# Substitutions in a minibinder against a Methylobacterium Hpt domain-containing protein

Target, an Hpt domain-containing protein from Methylobacterium: MTDDAAGPGAPEMEALPVVDRESHQDLRDMIGVPTVERLVLRLIELMRAAFHGEARDAVAQEAHGLISTAGMMGCPRLAEVCRRLELAAQGGQDYAALLAEARRTRDLTAAALSGAAPGGPT

Starting minibinder: SRRDDDDRSFDELIKIIRRLIAILKRGGGGDSEEIKKLLSELEQLGGDPWAEIIAAAIKNSPNPEAIIKALEKLLRLVERFKDRFDRRDRRDRR

Backbone model:
Amino acid sequence: MTDDAAGPGAPEMEALPVVDRESHQDLRDMIGVPTVERLVLRLIELMRAAFHGEARDAVAQEAHGLISTAGMMGCPRLAEVCRRLELAAQGGQDYAALLAEARRTRDLTAAALSGAAPGGPT
Amino acid sequence: SRRDDDDRSFDELIKIIRRLIAILKRGGGGDSEEIKKLLSELEQLGGDPWAEIIAAAIKNSPNPEAIIKALEKLLRLVERFKDRFDRRDRRDRR
Repeated sequence: MTDDAAGPGAPEMEALPVVDRESHQDLRDMIGVPTVERLVLRLIELMRAAFHGEARDAVAQEAHGLISTAGMMGCPRLAEVCRRLELAAQGGQDYAALLAEARRTRDLTAAALSGAAPGGPT
Repeated sequence: SRRDDDDRSFDELIKIIRRLIAILKRGGGGDSEEIKKLLSELEQLGGDPWAEIIAAAIKNSPNPEAIIKALEKLLRLVERFKDRFDRRDRRDRR
């Protein structure tokens, strides 16, 4: 199957919100605002540490570490780009375009979670 | 593959959540030591933030009935995330 045909600019990935507001609000309702904010800071720290180099193993490991946390914190676009990046890096494929997209998505997600761009590309 | 490893992690999380619910339904007030053991098991699954989320849901709830309802909501949330990450073909492209 050639599902990888959805390369850079794939409409399916851009259709995912940067922050899923309903998921985020559900979490705040269940566990409280202070706990969500602490987990958001932890996710931001993981993002700040990620994707500074191009080494295959580091990129795959960093992408892997972000998938679950980003998904849990209502950041589906970041979770999806990291999933695709991990698969490409582990599969020995050229992942340069996915890495660039992951860096852009990381930065968009960090801005949206910090409130620096309210009403961002969700 | 890595997806299979993530799937096993979510399966273990679901089992722990269900066990917490069963303990609370059985004991009414629950044994806090048994709950602490289950939260420790969550940490051993790799330091997943889910253990903190579950503990916070318990802490935020005023009584055992409310804790059960919060855990049932968390179970549905975990199942939704598992479905999203479990699929090799991505979402339903049939």

All structures and binding effects described here are computed predictions, not measurements.

## Variant 1: L77R

Leu77 lies in the binder's fourth helix. Its contacts are unknown, because the starting design cannot be placed reliably on the target.

With arginine here, the modelled interaction gets stronger, and L77R becomes the running best. Arg77 rests against target Ser23 and hydrogen-bonds to it, also engaging the backbone of target Ser23 and Met72. Arginine's long reach and hydrogen-bond donors, which leucine's side chain lacks, probably help fix the binder's position.

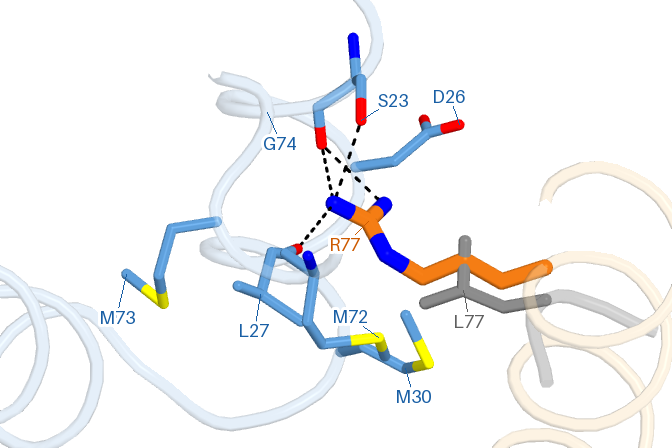
L77R near target Ser23 and Met72, with the old side chain gray, the new one orange and target residues blue. These views use one predicted model apiece and draw its polar contacts as dashes; a bond that most other predictions lack is treated as absent in the text.

## Variant 2: R88V

Further along the fourth helix, binder Arg88 only grazes target Arg83.

The modelled interface is essentially unchanged, and the substitution is dropped. Val88 leans on target Arg83, and binder Glu52 picks up target Leu39, but these small additions apparently count for little.

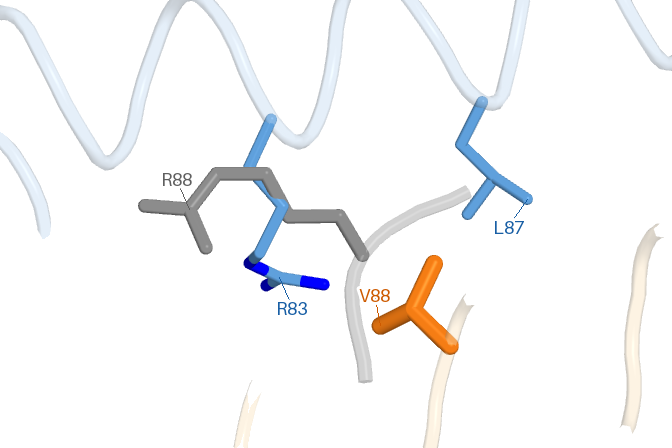
R88V with target Arg83 and Leu87, the old binder overlaid on the new pose.

## Variant 3: W50V

Trp50, in the binder's third helix, hydrogen-bonds to target Ser68 and lies against target Met72.

Valine leaves the modelled interaction about as strong as before and is not kept. It preserves the Met72 contact but loses the hydrogen bond, suggesting that a modest nonpolar side chain suffices here.

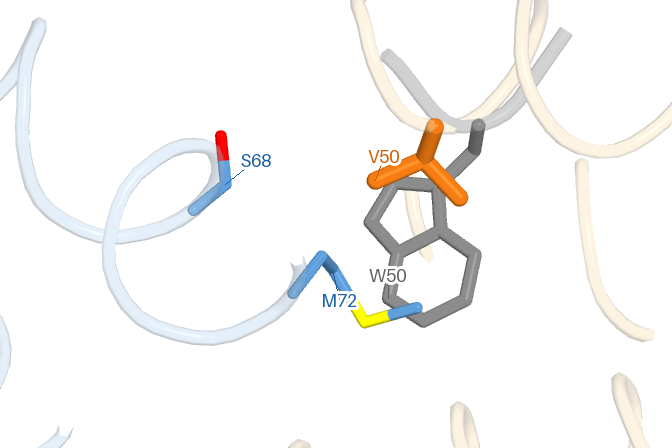
W50V beside target Ser68 and Met72.

## Variant 4: P49W

The neighbouring binder residue, Pro49, contacts target Met72.

The modelled interface improves, so P49W joins L77R in the running best. Trp49 settles among target Leu39, Arg42, Leu43, Thr69 and Met73, and its broad ring likely fills a mostly nonpolar pocket that proline cannot reach. Nearby, binder Trp50 trades its hydrogen bond to target Ser68 for simple packing, while binder Ile53 loses target Leu27 and Met72.

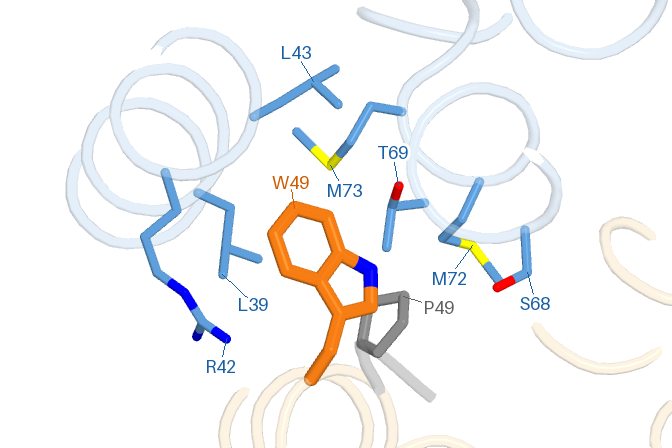
P49W among target Leu39, Arg42, Leu43, Thr69 and Met73.

## Variant 5: N60Y+R77M

Asn60, in the binder's third helix, hydrogen-bonds to the backbone of target Asp29 and Met30 and touches Ile31. Binder Arg77 holds target Ser23 and Met72.

Together these substitutions weaken the modelled interaction, and both are discarded. Tyr60 lies over target Met30, Ile31 and Gly32, while Met77 merely brushes Met30. Both positions lose their hydrogen bonds, a plausible cause, though this pair cannot show which loss matters more.

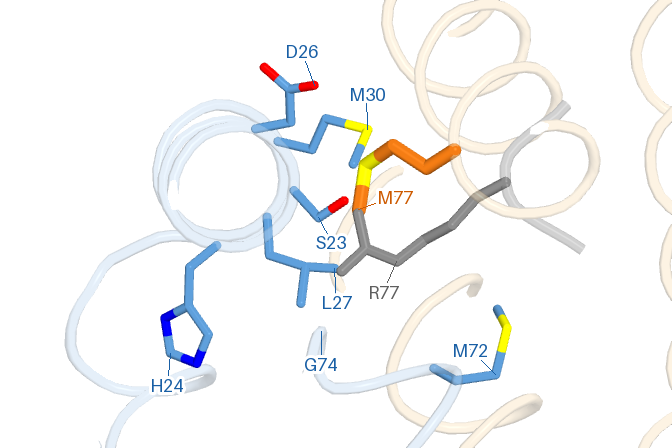
R77M near target Ser23, Met30 and Met72.

## Variant 6: F85V+D92I

In the binder's fourth helix, Phe85 covers target Ile67 and Arg83, and Asp92 forms a salt bridge with that arginine.

No real change in the modelled interface follows, and the running best stands. Neither Val85 nor Ile92 keeps a lasting contact, so the original interactions look dispensable.

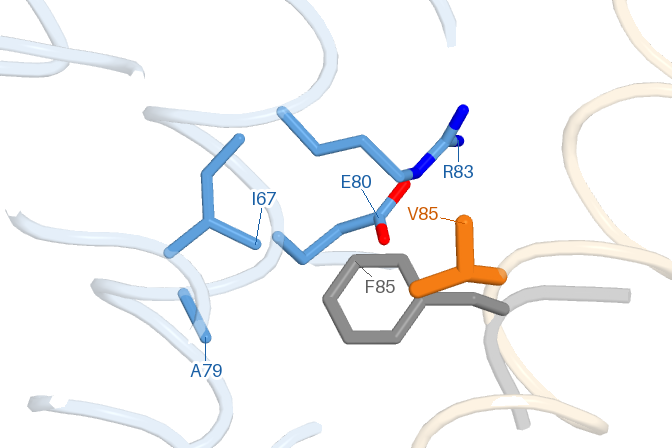
F85V near target Ile67 and Arg83.

## Variant 7: D89V

Binder Asp89, on the same helix, also pairs with target Arg83.

The modelled interaction holds level, and the substitution is left behind. Val89 touches target Leu87 instead, and binder Phe85 slips off target Ile67. The salt bridge may be worth little because water competes for exposed charges.

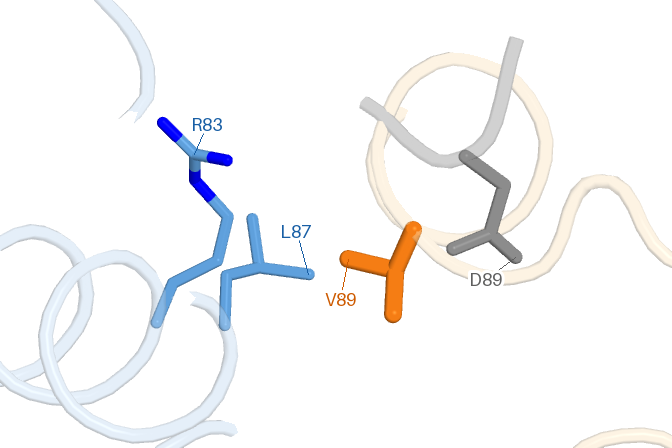
D89V with target Arg83 and Leu87, the old binder superimposed on the new pose.

## Variant 8: F85M+D89R

This pair replaces binder Phe85, which lies on target Ile67 and Arg83, and binder Asp89, a salt-bridge partner of Arg83.

The modelled interface neither improves nor deteriorates, so neither substitution is retained. Met85 hardly reaches target Arg83, and Arg89 finds no stable partner. Tolerating even a charge reversal suggests that position 89 contributes little.

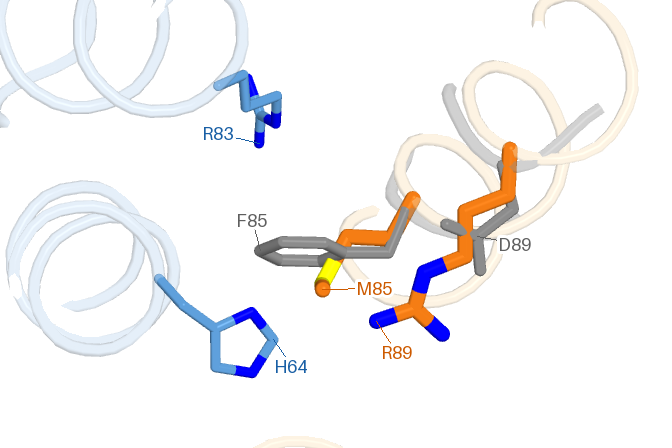
F85M+D89R with target His64 and Arg83, the old binder overlaid on the new pose.

## Variant 9: F81D+R84Q

Phe81, in the binder's fourth helix, sits against target Ile67, Gly71 and Ala79. Binder Arg84 skims target Pro76.

The strength of the modelled interaction stays much the same, and the pair is set aside. Asp81 has no persistent contact, Gln84 grazes target Arg83, and binder Phe10, Trp50 and Phe85 each lose some packing. The contacts do not explain why so much can go at no evident cost.

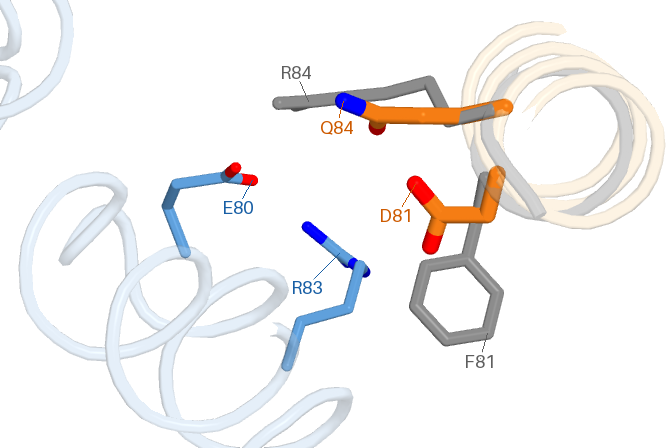
F81D+R84Q with target Glu80 and Arg83, the old binder superimposed on the new pose.

## Variant 10: D5R+A56G

Asp5, in a loop at the binder's N-terminus, has no regular contact with the target. Ala56, in the third helix, meets target Ile31 and Thr35.

The modelled interaction gets stronger, and both substitutions enter the running best. Arg5 stays clear of the target, Gly56 makes only faint contact with Ile31 and Thr35, and binder Asn60 now also touches target Gly32. Removing a methyl group might let the helix settle differently, or the added positive charge might suit an acidic target. The contacts give no clear answer, and neither substitution can be credited alone.

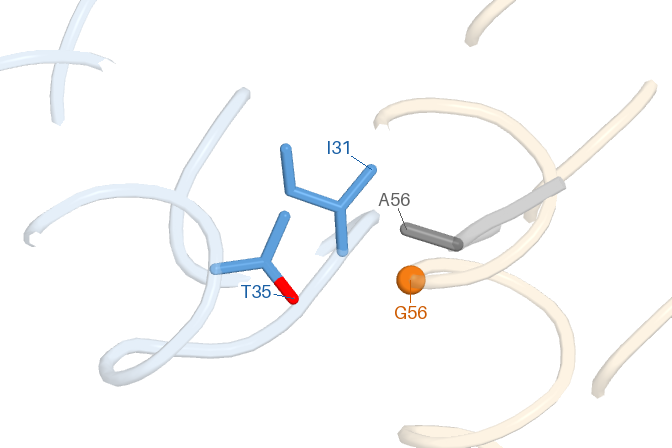
A56G facing target Ile31 and Thr35.

## Variant 11: I53V+A57I

A turn apart in the binder's third helix, Ile53 contacts target Ile31 and Leu39, while Ala57 scarcely reaches target Met30 and Ile31.

This combination improves the modelled interface and is carried forward. Val53 makes lighter contact, Ile57 fits against target Met30 and Ile31, and binder Leu74 also gains Met30. Shifting bulk along the helix plausibly covers this hydrophobic patch better, although the two contributions are not separated.

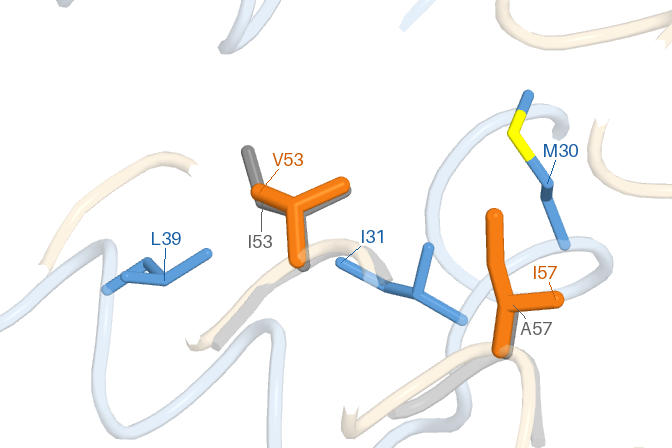
I53V+A57I against target Met30, Ile31 and Leu39.

## Variant 12: N60Y+F81L

Binder Asn60 bonds to the backbone of target Asp29 and Met30 and touches Ile31 and Gly32. Binder Phe81 spans target Ile67, Gly71 and Ala79.

The modelled interface deteriorates sharply, leaving the running best in place. Tyr60 lies on target Ile31, Gly32 and Pro34 without the hydrogen bonds, and Leu81 keeps only Gly71. A new salt bridge between binder Lys73 and target Asp26 does not compensate. Since aspartate was tolerated at position 81, tyrosine is the likelier cause.

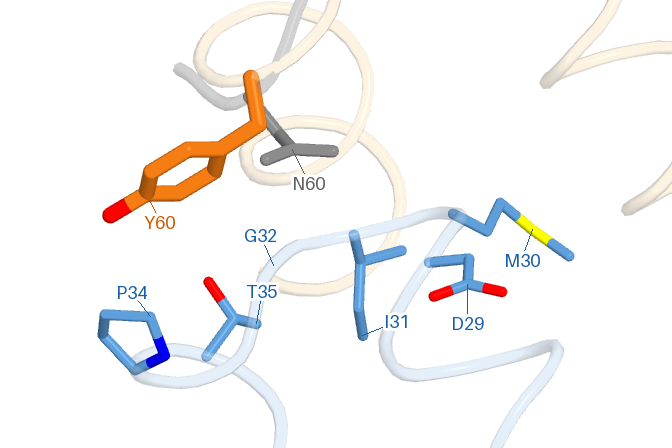
N60Y near target Asp29, Met30, Ile31, Gly32 and Pro34.

## Variant 13: F81L

Here binder Phe81, which contacts target Ile67, Gly71 and Ala79, is replaced on its own.

The modelled interaction is practically unaffected, and leucine is not adopted. Leu81 touches target Gly71 and Met72, while binder Phe85 picks up target Ala79. The ring at position 81 appears unnecessary, which points to N60Y as the main source of the previous loss.

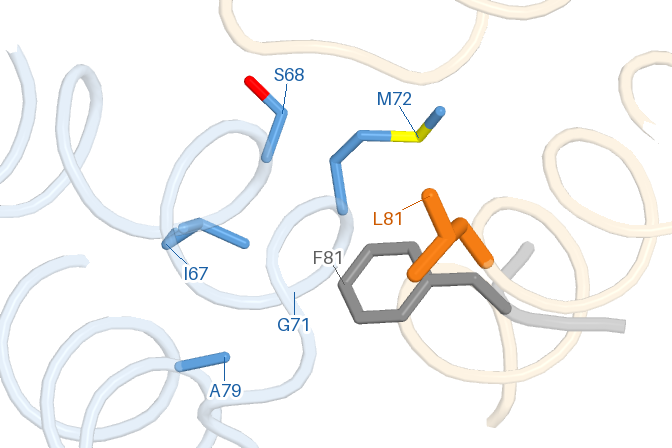
F81L near target Ile67, Gly71, Met72 and Ala79.

## Variant 14: W49F

Binder Trp49 occupies the pocket formed by target Leu39, Arg42, Leu43, Thr69 and Met73.

With phenylalanine, the modelled interaction gets much weaker, so tryptophan stays. Phe49 retains target Leu39, Thr69 and Met73 but misses Arg42 and Leu43. Aromatic character alone seems insufficient, and the pocket probably needs the full reach of tryptophan's fused rings.

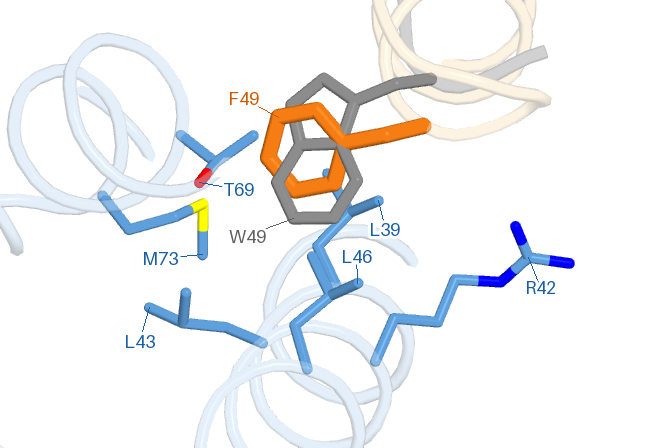
W49F among target Leu39, Arg42, Leu43, Thr69 and Met73.

## Variant 15: N60Y+A70S

Binder Asn60, bonded to the backbone of target Asp29 and Met30, changes alongside Ala70, a fourth-helix residue just within reach of target Met30.

The result is a marked deterioration of the modelled interface, and the pair is rejected. Ser70 is as peripheral as alanine, whereas Tyr60 keeps target Ile31 and Gly32 but loses the hydrogen bonds. That loss is the more plausible explanation.

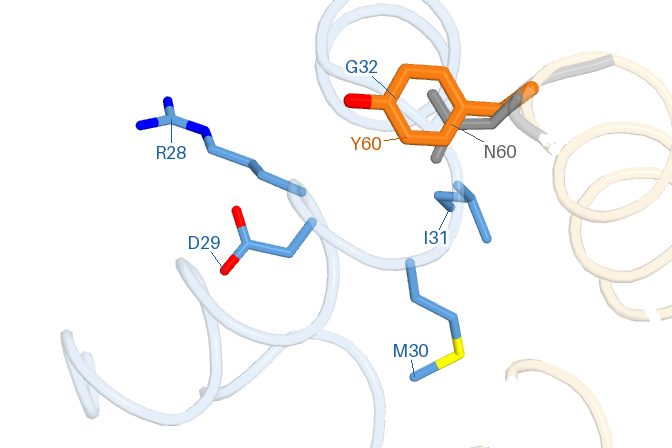
N60Y beside target Asp29, Met30, Ile31 and Gly32.

## Variant 16: E52D+N60Y

Glu52, in the binder's third helix, forms salt bridges with target Arg38 and Arg42 and touches Leu39. Binder Asn60 supplies its hydrogen bonds to the backbone of target Asp29 and Met30.

The modelled interaction weakens greatly, and neither substitution is kept. The shorter Asp52 maintains the salt bridges but loses Leu39, and Tyr60 again only rests on target Ile31 and Gly32. Aspartate may contribute, but the recurring losses with N60Y suggest that this helix end in the target needs a compact hydrogen-bond donor.

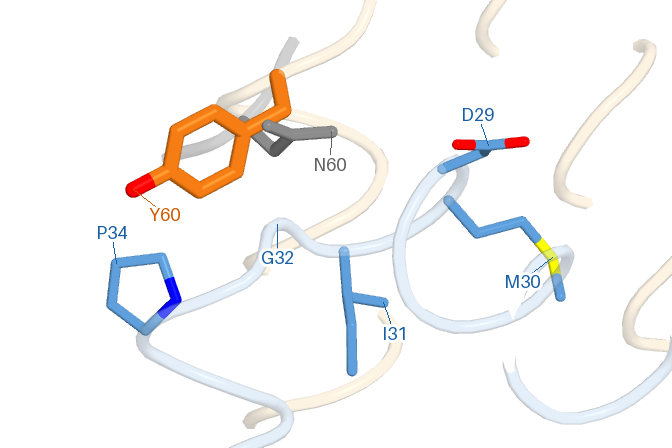
N60Y with target Asp29, Met30, Ile31, Gly32 and Pro34.

## Variant 17: D4E

Asp4, in the binder's N-terminal loop, makes no lasting contact with the target.

The modelled interface stays as it was, and so does the running best. Glu4 carries the same charge and likewise remains away from the target, which probably explains the indifference.

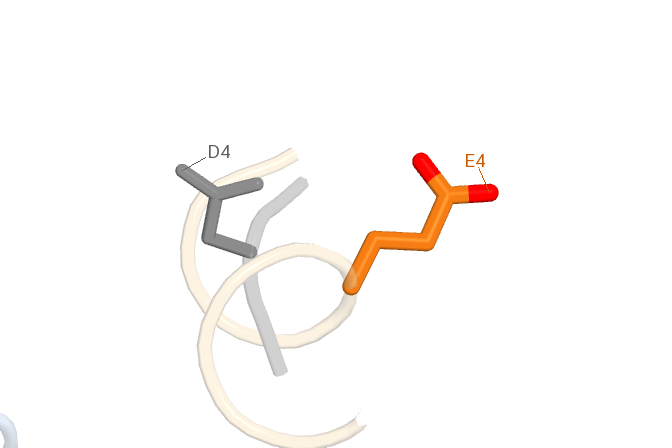
D4E, with no target residue close enough to be drawn.

## Variant 18: R5Q+R88G

Binder Arg5 has no stable target partner. Binder Arg88, in the current pose, forms salt bridges with target Glu12 and Glu80, lies against Glu80 and Arg83, and makes a backbone hydrogen bond with Arg83.

The modelled interaction gets weaker, and both arginines are retained. Neither Gln5 nor Gly88 holds a contact, and binder Asp92 loses its salt bridge to target Arg83. Valine was tolerated at position 88 before these interactions formed, so the cost may depend on the pose or on glycine loosening the helix. Losing the charge at position 5 could also contribute.

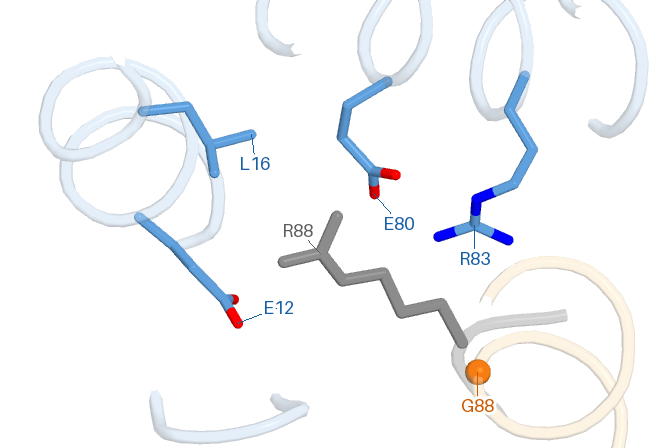
R88G near target Glu12, Glu80 and Arg83.

## Variant 19: D4E+D6V

Binder Asp4 is out of contact with the target. Asp6, in the binder's first helix, hydrogen-bonds to target His64 but sits near the like-charged target Glu86.

There is no appreciable change in the modelled interface, and the pair is not taken up. Val6 rests on target His64, and Glu4 makes a backbone hydrogen bond with it. Relief of the charge repulsion may offset the lost Asp6 bond, or this edge may simply matter little.

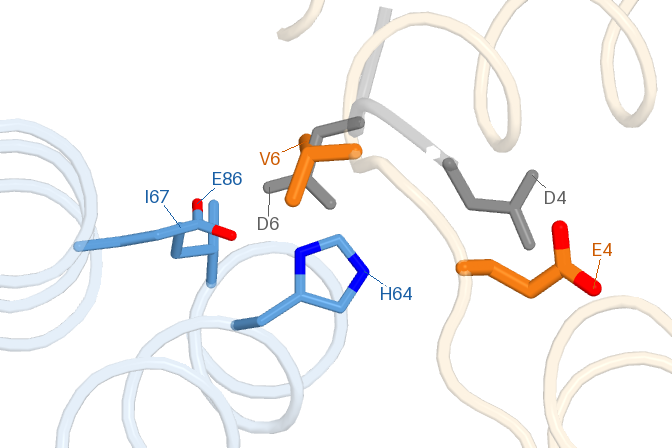
D4E+D6V near target His64, Ile67 and Glu86.

## The final design

The best design overall is variant 11, which carries D5R+P49W+I53V+A56G+A57I+L77R. Its modelled interaction is far stronger than that of the starting design, and its interface is confidently predicted.

Final minibinder: SRRDRDDRSFDELIKIIRRLIAILKRGGGGDSEEIKKLLSELEQLGGDWWAEVIAGIIKNSPNPEAIIKALEKLLRRVERFKDRFDRRDRRDRR

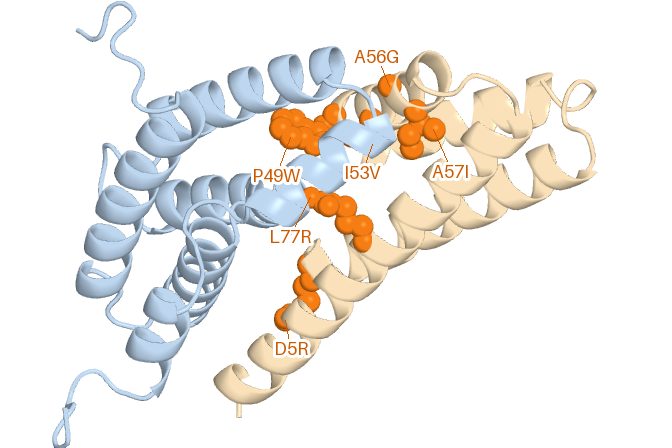
The final complex, with the target pale blue, the binder pale orange and side chains that differ from the start as orange spheres.

## What this target wants from a binder

The predictions favor an interface carried by the binder's third and fourth helices. The clearest preference is tryptophan at position 49, filling the pocket of target Leu39, Arg42, Leu43, Thr69 and Met73. They also favor arginine at 77, hydrogen-bonding to target Ser23 and the Met72 backbone, and asparagine at 60, bonding to the backbone of target Asp29 and Met30.

Around target Met30 and Ile31, the favored arrangement is a branched hydrophobic residue at binder position 57 with smaller residues at 53 and 56, although these were only tested in pairs. Binder position 52 offers an acidic side chain to target Arg38 and Arg42. Arginines at binder positions 5 and 88 are worth keeping, with their separate roles unresolved.

Binder positions 4, 6, 50, 81, 84, 85, 89 and 92 tolerate the substitutions tried, despite some attractive contacts. The predictions argue against shrinking binder Trp49, replacing Asn60 with tyrosine, or removing Arg5 and Arg88 together.